# Mutating a minibinder against a PTS EIIA domain

The target is a PTS EIIA type-2 domain-containing protein from Bacillota.

Target sequence: MSQIDLAEVLVKEAVILDAGNVASKQMVFACLASQFKKAGVIRDTDEYIKSLEERESIGSTFMGNFIALPHGRSETVIRPGIGFLRCKEPFRYQSFDEEGDVRYVFMLAVSKGEEGSNEHLRVLASLARLLAHREFIEKLEQVETYEELLAIVKTCQQEIAG

Starting minibinder: MEEILEELEKLKERVKKNFGDDIEDEDEIFLRRIMFFLIDNLYYFLKDDDPDYPEYIDEQLEIVREVVEEIIEIYKERKEEQ

Backbone model:
């Protein structure tokens, strides 16, 4: 069984809490991609955003419960990374053939190729396990710092494991 | 017909049997979306790779199957609490 320690891929620079005036998912893509570049996760924001748009064109990343999981696999990705953005107010998130109100965005970057495909699914699966647990969802509203987010991710993953 | 596609279709059918189109509970709908999201993402990433059968694919399928089974168990536990 392969399960990623999500704390190891959470990108500090790309944890944005209480984001205001979020009007579209494209604003979120630009914001988090800029932070991924600052953190050394990606080389080129435009190339990475293109990978996000390519994924958006084949299937929805809207999950319900105010959550979206945009993700992109690209050669511009240097190392795997998860960004997290929490909006002050929900915004309308349209993805493929679905739409809904979103406040919490987890954005995933993985490299291309065989290793990237393996990392991508393992990270998505690990995140899906967390999202399936109500106690994790409930804690996302109260997070005030990156360190607090890291702590609840670690705690909840440990509780799921055992 | 590829064995992997057949296995992914079997997983979709297991999800549909437990979470039919007529469910109205938001938590059940959310769990259904998570499972379909995982299954569909495996399809999508396989299409981005070499058209040959990648050696990691059996591991990937096992991961998806395992998580789907875990989420189905969460659903059953929630039903028992009601």
């Amino acid at each position: 069984m392969s399960q990623i320690d999500l704390a190891e891929v959470l990108v500090k620079e790309a944890v944005i809490l209480d984001a205001g005036n979020v009007a579209s998912k494209q604003m979120v893509f630009a914001c988090l991609a800029s932070q991924f570049k600052k953190a050394g996760v990606i080389r080129d924001t435009d190339e990475y955003i293109k990978s996000l748009e390519e994924r958006e064109s084949i299937g929805s990343t809207f999950m319900g419960n105010f959550i979206a999981l945009p993700h992109g696999r690209s050669e511009t990705v240097i190392r795997p990374g998860i960004g997290f953005l929490r909006c002050k107010e929900p915004f309308r998130y349209q993805s493929f053939d679905e739409e809904g109100d979103v406040r919490y965005v987890f954005m995933l970057a993985v490299s291309k190729g065989e290793e990237g495909s393996n990392e991508h699914l393992r990270v998505l699966a690990s995140l899906a396990r967390l999202l399936a647990h109500r106690e994790f969802i409930e804690k996302l509203e109260q997070v005030e710092t990156y360190e607090e987010l890291l702590a609840i991710v670690k705690t909840c993953q440990q509780e799921i494991a055992g | 017909m590829e064995e992997i596609l057949e296995e992914l279709e079997k997983l979709k059918e297991r999800v549909k049997k437990n979470f039919g189109d007529d469910i109205e509970d938001e938590d059940e709908i959310f769990l259904r979306r998570i499972m379909f999201f995982l299954i569909d993402n495996l399809y999508y990433f396989l299409k981005d790779d070499d058209p040959d059968y990648p050696e990691y694919i059996d591991e990937q399928l096992e991961i998806v199957r395992e998580v789907v089974e875990e989420i189905i168990e969460i659903y059953k536990e929630r039903k028992e609490e009601q």

All structures and binding outcomes here are computed predictions, and none has been measured.

## 1. I34A+E59Q+E70Q

The binder is changed by I34A+E59Q+E70Q, and a large loss of binding is predicted. Ile34, in binder helix 2, lies against target Met63, Ala128, Leu131 and Ala132, whereas alanine only grazes Met63, probably leaving this nonpolar patch underfilled. In helix 3, Gln70 reduces a salt bridge with target Arg129 to a hydrogen bond, and position 59 remains marginal. The starting sequence stays as the working design.

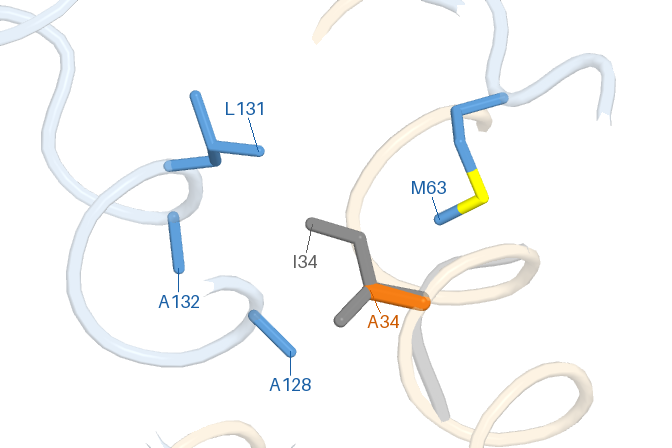
I34A beside target Met63, Ala128, Leu131 and Ala132, with the old side chain gray, the new one orange and target residues blue. The close-ups each come from a single predicted structure, whose polar contacts are dashed; the text counts only contacts that most of the models share.

## 2. R33A+F37Y+L38W+D49E

With R33A+F37Y+L38W+D49E, predicted binding suffers. Tyr37 gains hydrogen bonds to target Arg55 and the Leu69 backbone but gives up phenylalanine's contacts with His71 and Leu124. Trp38 trades target Ala128 for Leu121, Ala33 loses target Phe62, and Glu49 keeps the salt bridge to target Arg73 without the hydrogen bond to Ser117. The new polar bonds may not repay the disturbed packing.

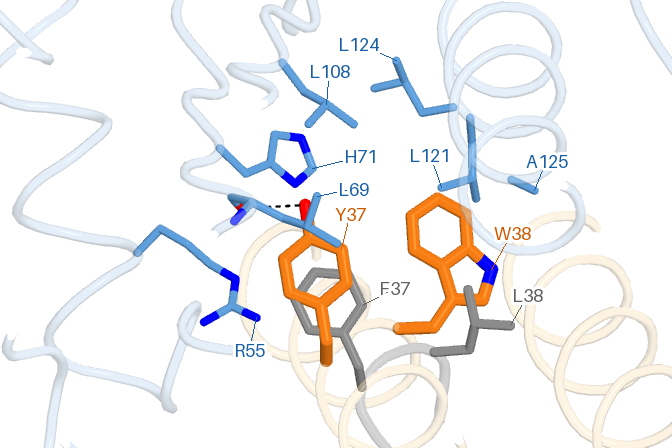
F37Y and L38W with target Arg55, Leu69, His71, Leu121, Leu124 and Ala125.

## 3. P54F+E66V+V67W

As long as P54F+E66V+V67W is included, the binder is expected to underperform the working design. Loop position 54 stays clear of the target, and position 66 still touches target Met1. Trp67 spreads beyond target Arg129 to Met1, Gln3, Ala125 and Ser126. Meanwhile, binder Asn41 and Tyr44 lose their hold on target Arg55, so the bulky ring may shift how the binder sits.

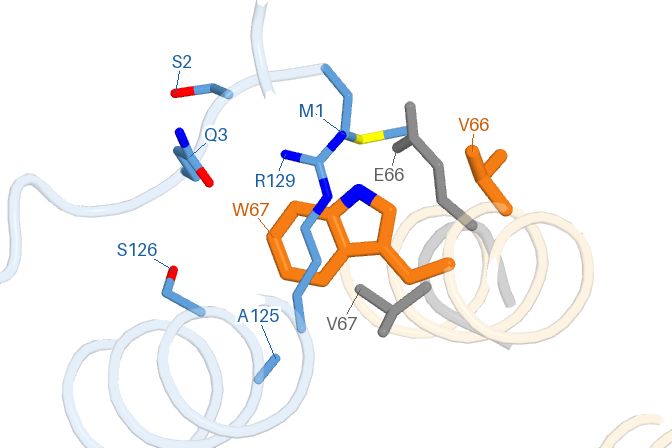
V67W and E66V with target Met1, Gln3, Ala125, Ser126 and Arg129.

## 4. F30H+L31Y+F37L+L42T

The next change is F30H+L31Y+F37L+L42T, and what follows is a predicted impairment. His30 and Tyr31 add hydrogen bonds to the target backbone, but His30 loses phenylalanine's contacts with target Gly64 and Ile67. Leu37 no longer reaches target Thr61, and Thr42, like the leucine before it, only brushes target Leu121. Again, extra hydrogen bonds seem a poor exchange for nonpolar coverage.

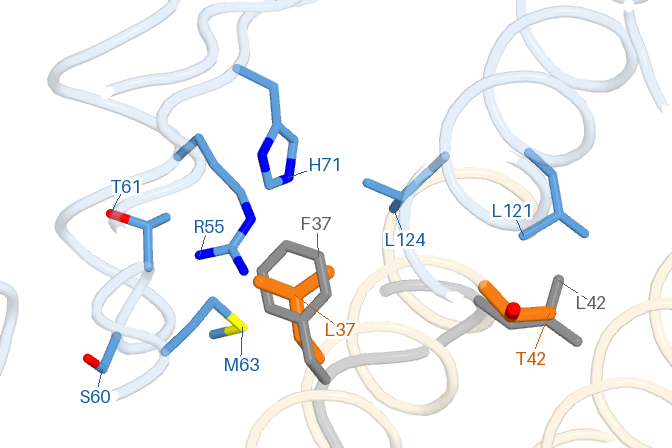
F37L and L42T with target Thr61, Met63, His71, Leu121 and Leu124.

## 5. R33Q+Q60S+R78Q

As for R33Q+Q60S+R78Q, modelled binding is essentially unaffected. Gln33 stays against target Met63 and hydrogen-bonds to Glu98 and the Phe62 backbone. Ser60 largely withdraws from target Leu121. Gln78 leaves the interface, giving up a hydrogen bond to the target Ala132 backbone but also removing a positive charge near Arg134. These gains and losses may cancel, and the working design is unchanged.

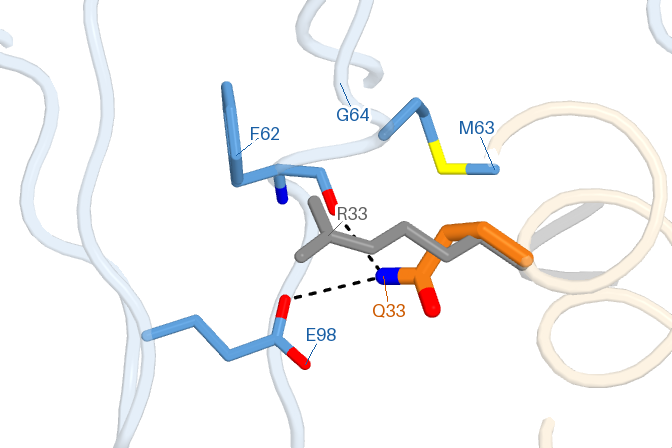
R33Q with target Phe62, Met63, Gly64 and Glu98.

## 6. R33F+L38F+Y56E+E59Y

Carrying R33F+L38F+Y56E+E59Y, the binder is predicted to fall far behind the working design. Phe33 makes only glancing contact where arginine rested on target Phe62 and Met63. Phe38, like tryptophan earlier, swaps target Ala128 for Leu121, and neighboring Phe37 loses target Leu124, which suggests crowding. Glu56 and Tyr59 both reach target Asn118, but Glu56 loses Ser117 and brings a negative charge close to target Glu114.

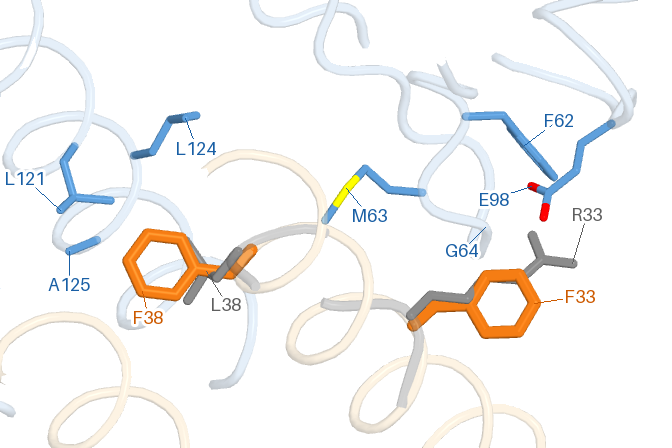
L38F and R33F with target Phe62, Met63, Glu98, Leu121, Leu124 and Ala125.

## 7. L38W+N41I+E66M

The binder receives L38W+N41I+E66M, and the computed result is a large impairment. Ile41 keeps contact with target Leu124 but cannot supply asparagine's hydrogen bonds to Arg55 and His71, probably leaving those polar groups poorly partnered. Trp38 again loses target Ala128, while Met66 simply retains target Met1. Every design with a ring at 38 has lost ground, though always alongside other mutations.

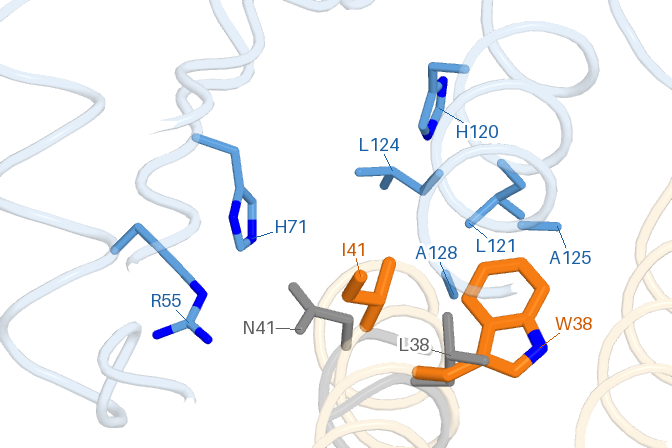
L38W and N41I with target Arg55, His71, Leu121, Leu124, Ala125 and Ala128.

## 8. D27Y+L42F+F45N+E70M

With D27Y+L42F+F45N+E70M, predicted binding improves. Phe45 merely leaned on target Arg73, whereas Asn45 hydrogen-bonds to Arg73, His120 and the Ser117 backbone, a plausible match for this polar site. Phe42 turns a faint touch on target Leu121 into real packing.

Tyr27 and Met70 each give up a salt bridge. Tyr27 instead lies along target Arg134 and hydrogen-bonds to the Ala132 backbone, while Met70 rests against target Arg129 and His133. Binder Glu66 takes over the pairing with Arg129. No single mutation can be credited, and all four enter the working design.

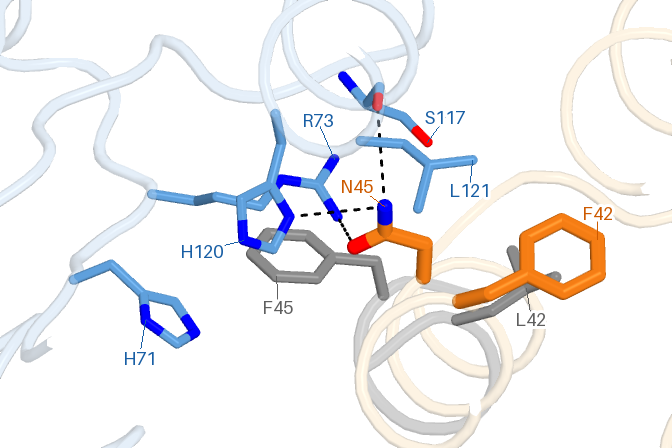
F45N and L42F with target His71, Arg73, Ser117, His120 and Leu121.

## 9. L38V+D40N+D49A+M70E

With L38V+D40N+D49A+M70E included, the binder is expected to track the working design closely. Val38 retreats from target Leu124 and Ala125, and position 40 stays outside the interface. Ala49 drops the links to target Arg73 and Ser117, though binder Asn45 gains a hydrogen bond to Ser117. Glu70 restores its salt bridge with target Arg129 but loses His133. These positions appear to have some latitude, and the mutations are not kept.

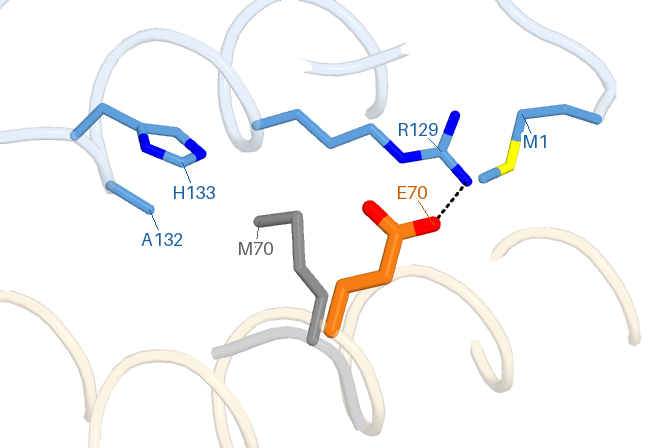
M70E with target Met1, Arg129, Ala132 and His133.

## 10. N45E+Q60F+V67D

The binder is changed by N45E+Q60F+V67D, and a steep decline in binding is predicted. Glu45 forms a salt bridge with target Arg73, and Asp67 forms one with target Arg129. Phe60 loses glutamine's hydrogen bond to target Asn118, and binder Val64 loses target Leu121. The contacts alone hardly explain so large a drop. One possibility is that stripping water from the new carboxylates costs more than their salt bridges return.

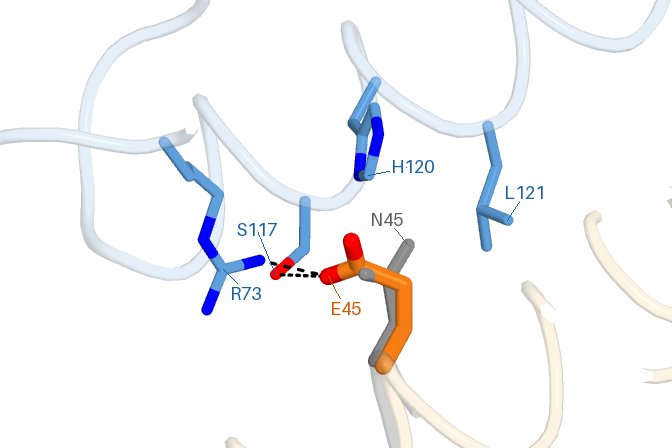
N45E with target Arg73, Ser117, His120 and Leu121.

## 11. F37M+L38I+Q60Y+I71Y

In the case of F37M+L38I+Q60Y+I71Y, modelled binding suffers. Met37 reaches the same target residues as phenylalanine, Ile38 exchanges target Ala125 for Ala128, and Tyr60 preserves the hydrogen bond to target Asn118. Tyr71 adds one to the target Ala128 backbone. Elsewhere, binder Leu31 loses target Ala132 and binder Asn41 loses target Arg55. The cause is unclear, but a flexible methionine may fill its site less snugly than a rigid ring.

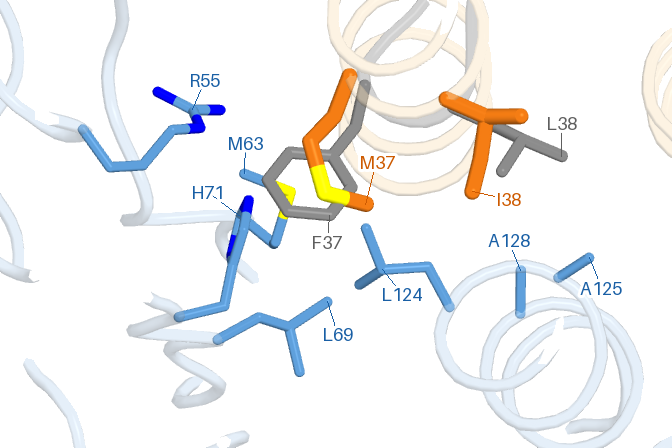
F37M and L38I with target Met63, Leu69, His71, Leu124, Ala125 and Ala128.

## 12. L31M+Y56Q+V67I

As long as it carries L31M+Y56Q+V67I, the binder is predicted to underperform the working design by a wide margin. Met31 loosens from target Ala132, and Gln56 leaves target Glu114 to skim Asn118. Ile67 keeps valine's partners, target Ala125 and Arg129. Binder Phe42 also loses target Leu121, and the salt bridges from binder Asp49 and Glu66 disappear. These conservative-looking mutations seem to unsettle a broad stretch of the interface.

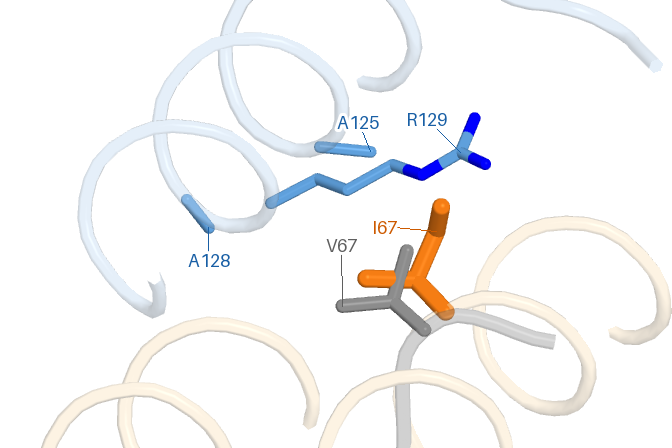
V67I with target Ala125, Ala128 and Arg129.

## 13. L31V+Y44L+N45F+V64A

Next comes L31V+Y44L+N45F+V64A, for which a large impairment is computed. Restoring Phe45 replaces the hydrogen bonds around target Arg73, Ser117 and His120 with simple packing, consistent with that site preferring a polar partner. Leu44 retains target Ile58 but loses Arg55 and tyrosine's hydrogen bond to the Ile58 backbone. Ala64 no longer reaches target Leu121, while Val31 keeps target Ala132.

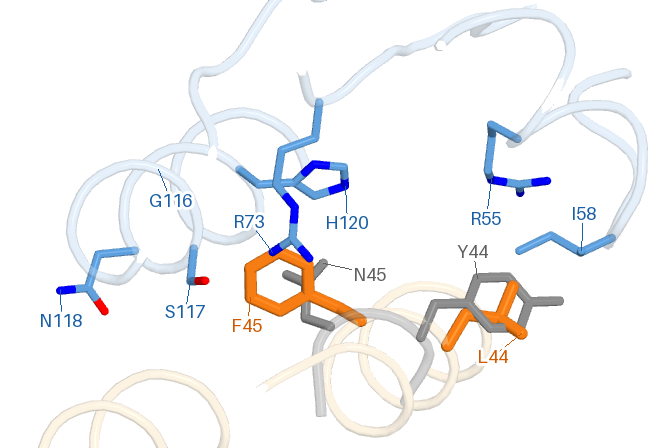
N45F and Y44L with target Arg55, Ile58, Arg73, Ser117 and His120.

## 14. I34W+D49Q+Q60L+I74Y

With I34W+D49Q+Q60L+I74Y, predicted binding suffers badly. Trp34 extends to target Leu69 and Leu127, but binder Leu38 loses target Ala125, and binder Asn41 and Tyr44 lose target Arg55. The large ring may be wedging helix 2 away. Gln49 forfeits the salt bridge to target Arg73, although designs can tolerate that loss. Leu60 cannot hydrogen-bond to target Asn118, and Tyr74 trades target Ala132 for a hydrogen bond to Glu135.

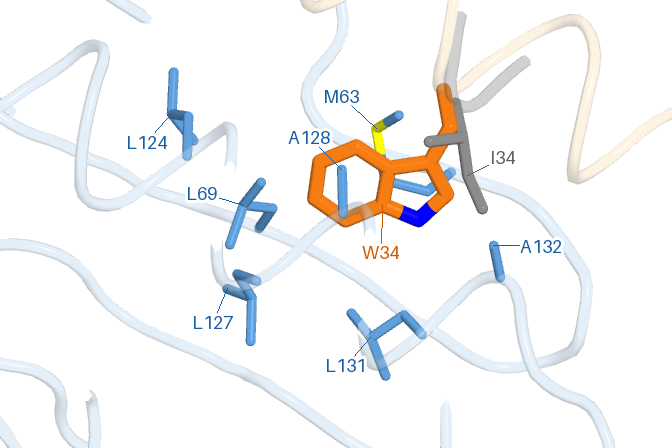
I34W with target Met63, Leu69, Leu127, Ala128 and Leu131.

## 15. R33N+N41Q+D49A

A binder with R33N+N41Q+D49A is expected to stay level with the working design. Unlike isoleucine, Gln41 preserves the hydrogen bonds to target Arg55 and His71, suggesting that the amide matters more than its exact length. Asn33 exchanges a salt bridge with target Glu98 for a hydrogen bond to the Met63 backbone. Ala49 again gives up target Arg73 with no net penalty to the design. The working design stands.

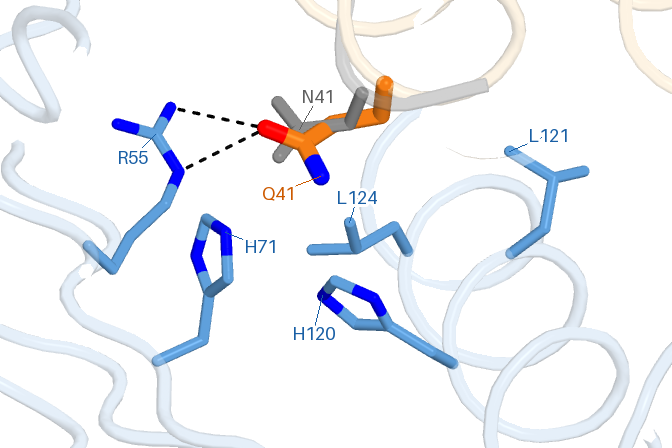
N41Q with target Arg55, His71, His120, Leu121 and Leu124.

## 16. I34L+P54S+Y56E

The binder is changed by I34L+P54S+Y56E, and what follows is a predicted enhancement. Leu34 keeps target Met63, Ala128 and Leu131 and picks up Ala132, which isoleucine no longer reaches in the working design. Its medium size may suit a patch that alanine underfills and tryptophan crowds. Ser54 stays away from the target.

Glu56 leaves target Glu114 and hydrogen-bonds to Asn118, without the like-charge approach seen in design 6. The same mutation thus appears in designs with opposite outcomes, so its own contribution is uncertain. All three mutations join the working design.

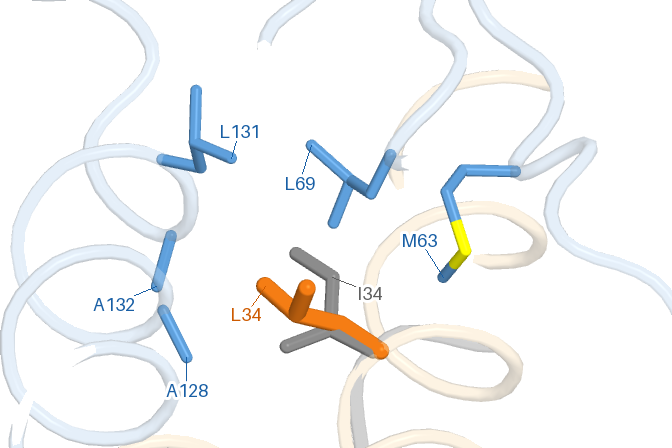
I34L with target Met63, Leu69, Ala128, Leu131 and Ala132.

## 17. F30L+R33N+L38V

As for F30L+R33N+L38V, computed binding is about unchanged. Leu30 loses target Leu131 but still covers Met63, Asn65, Ile67 and Ile137, so an aromatic ring seems dispensable here. Asn33 again trades target Glu98 for the Met63 backbone, and Val38 only skims target Leu124 and Ala125. New contacts between binder Glu26 and target Asn65 may offset the losses. These mutations are not adopted.

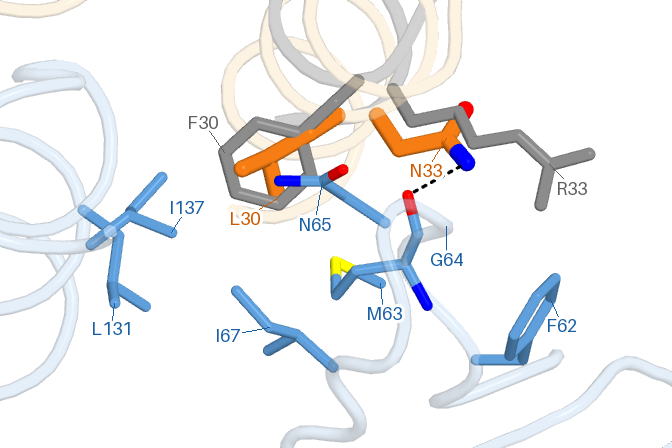
F30L and R33N with target Phe62, Met63, Asn65, Ile67, Leu131 and Ile137.

## What the predictions favor

Design 16 is the best overall, carrying D27Y+I34L+L42F+F45N+P54S+Y56E+E70M. Its interface is modelled with confidence, and it is predicted to bind far better than the starting binder.

Final sequence: MEEILEELEKLKERVKKNFGDDIEDEYEIFLRRLMFFLIDNFYYNLKDDDPDYSEEIDEQLEIVREVVEMIIEIYKERKEEQ

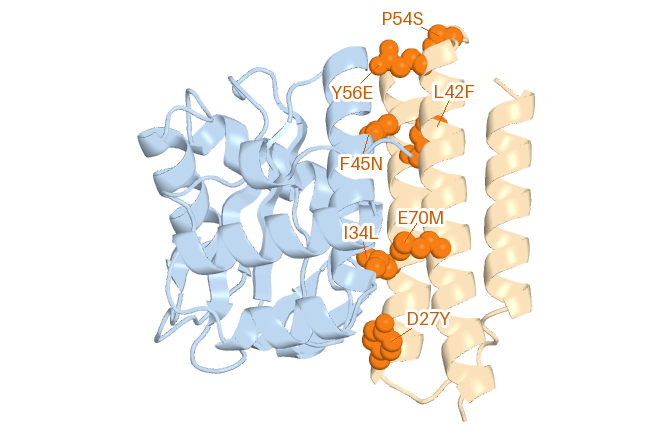
The final complex, with the target pale blue, the binder pale orange and side chains that differ from the start as orange spheres.

Because mutations were always tested in groups, preferences at single positions are inferences. The predictions favor a well-fitted nonpolar face on binder helix 2: phenylalanine or leucine at 30, leucine at 31 and 34, and phenylalanine at 37, together covering target Met63, Ile67, Leu69, Leu124, Leu131 and Ala132. Leucine or valine suits position 38, while Phe42 and Val64 cover target Leu121.

Beside this face, they favor neutral hydrogen-bonding side chains: an amide at 41 for target Arg55 and His71, asparagine at 45 for target Ser117 and His120, and tyrosine at 44 against target Arg55 and Ile58. Binder Glu56 and Gln60 partner target Asn118, and binder Tyr27 lies along target Arg134. Positions 33, 49 and 70 allow some variation.

The predictions argue against alanine or tryptophan at 34, rings at 38, a nonpolar residue at 41, glutamate or phenylalanine at 45, bulky hydrophobic residues at 60, and replacing Phe37 or Val67. Added salt bridges and wider contact do not reliably help, and this target appears to reward side chains whose size and polarity match each site.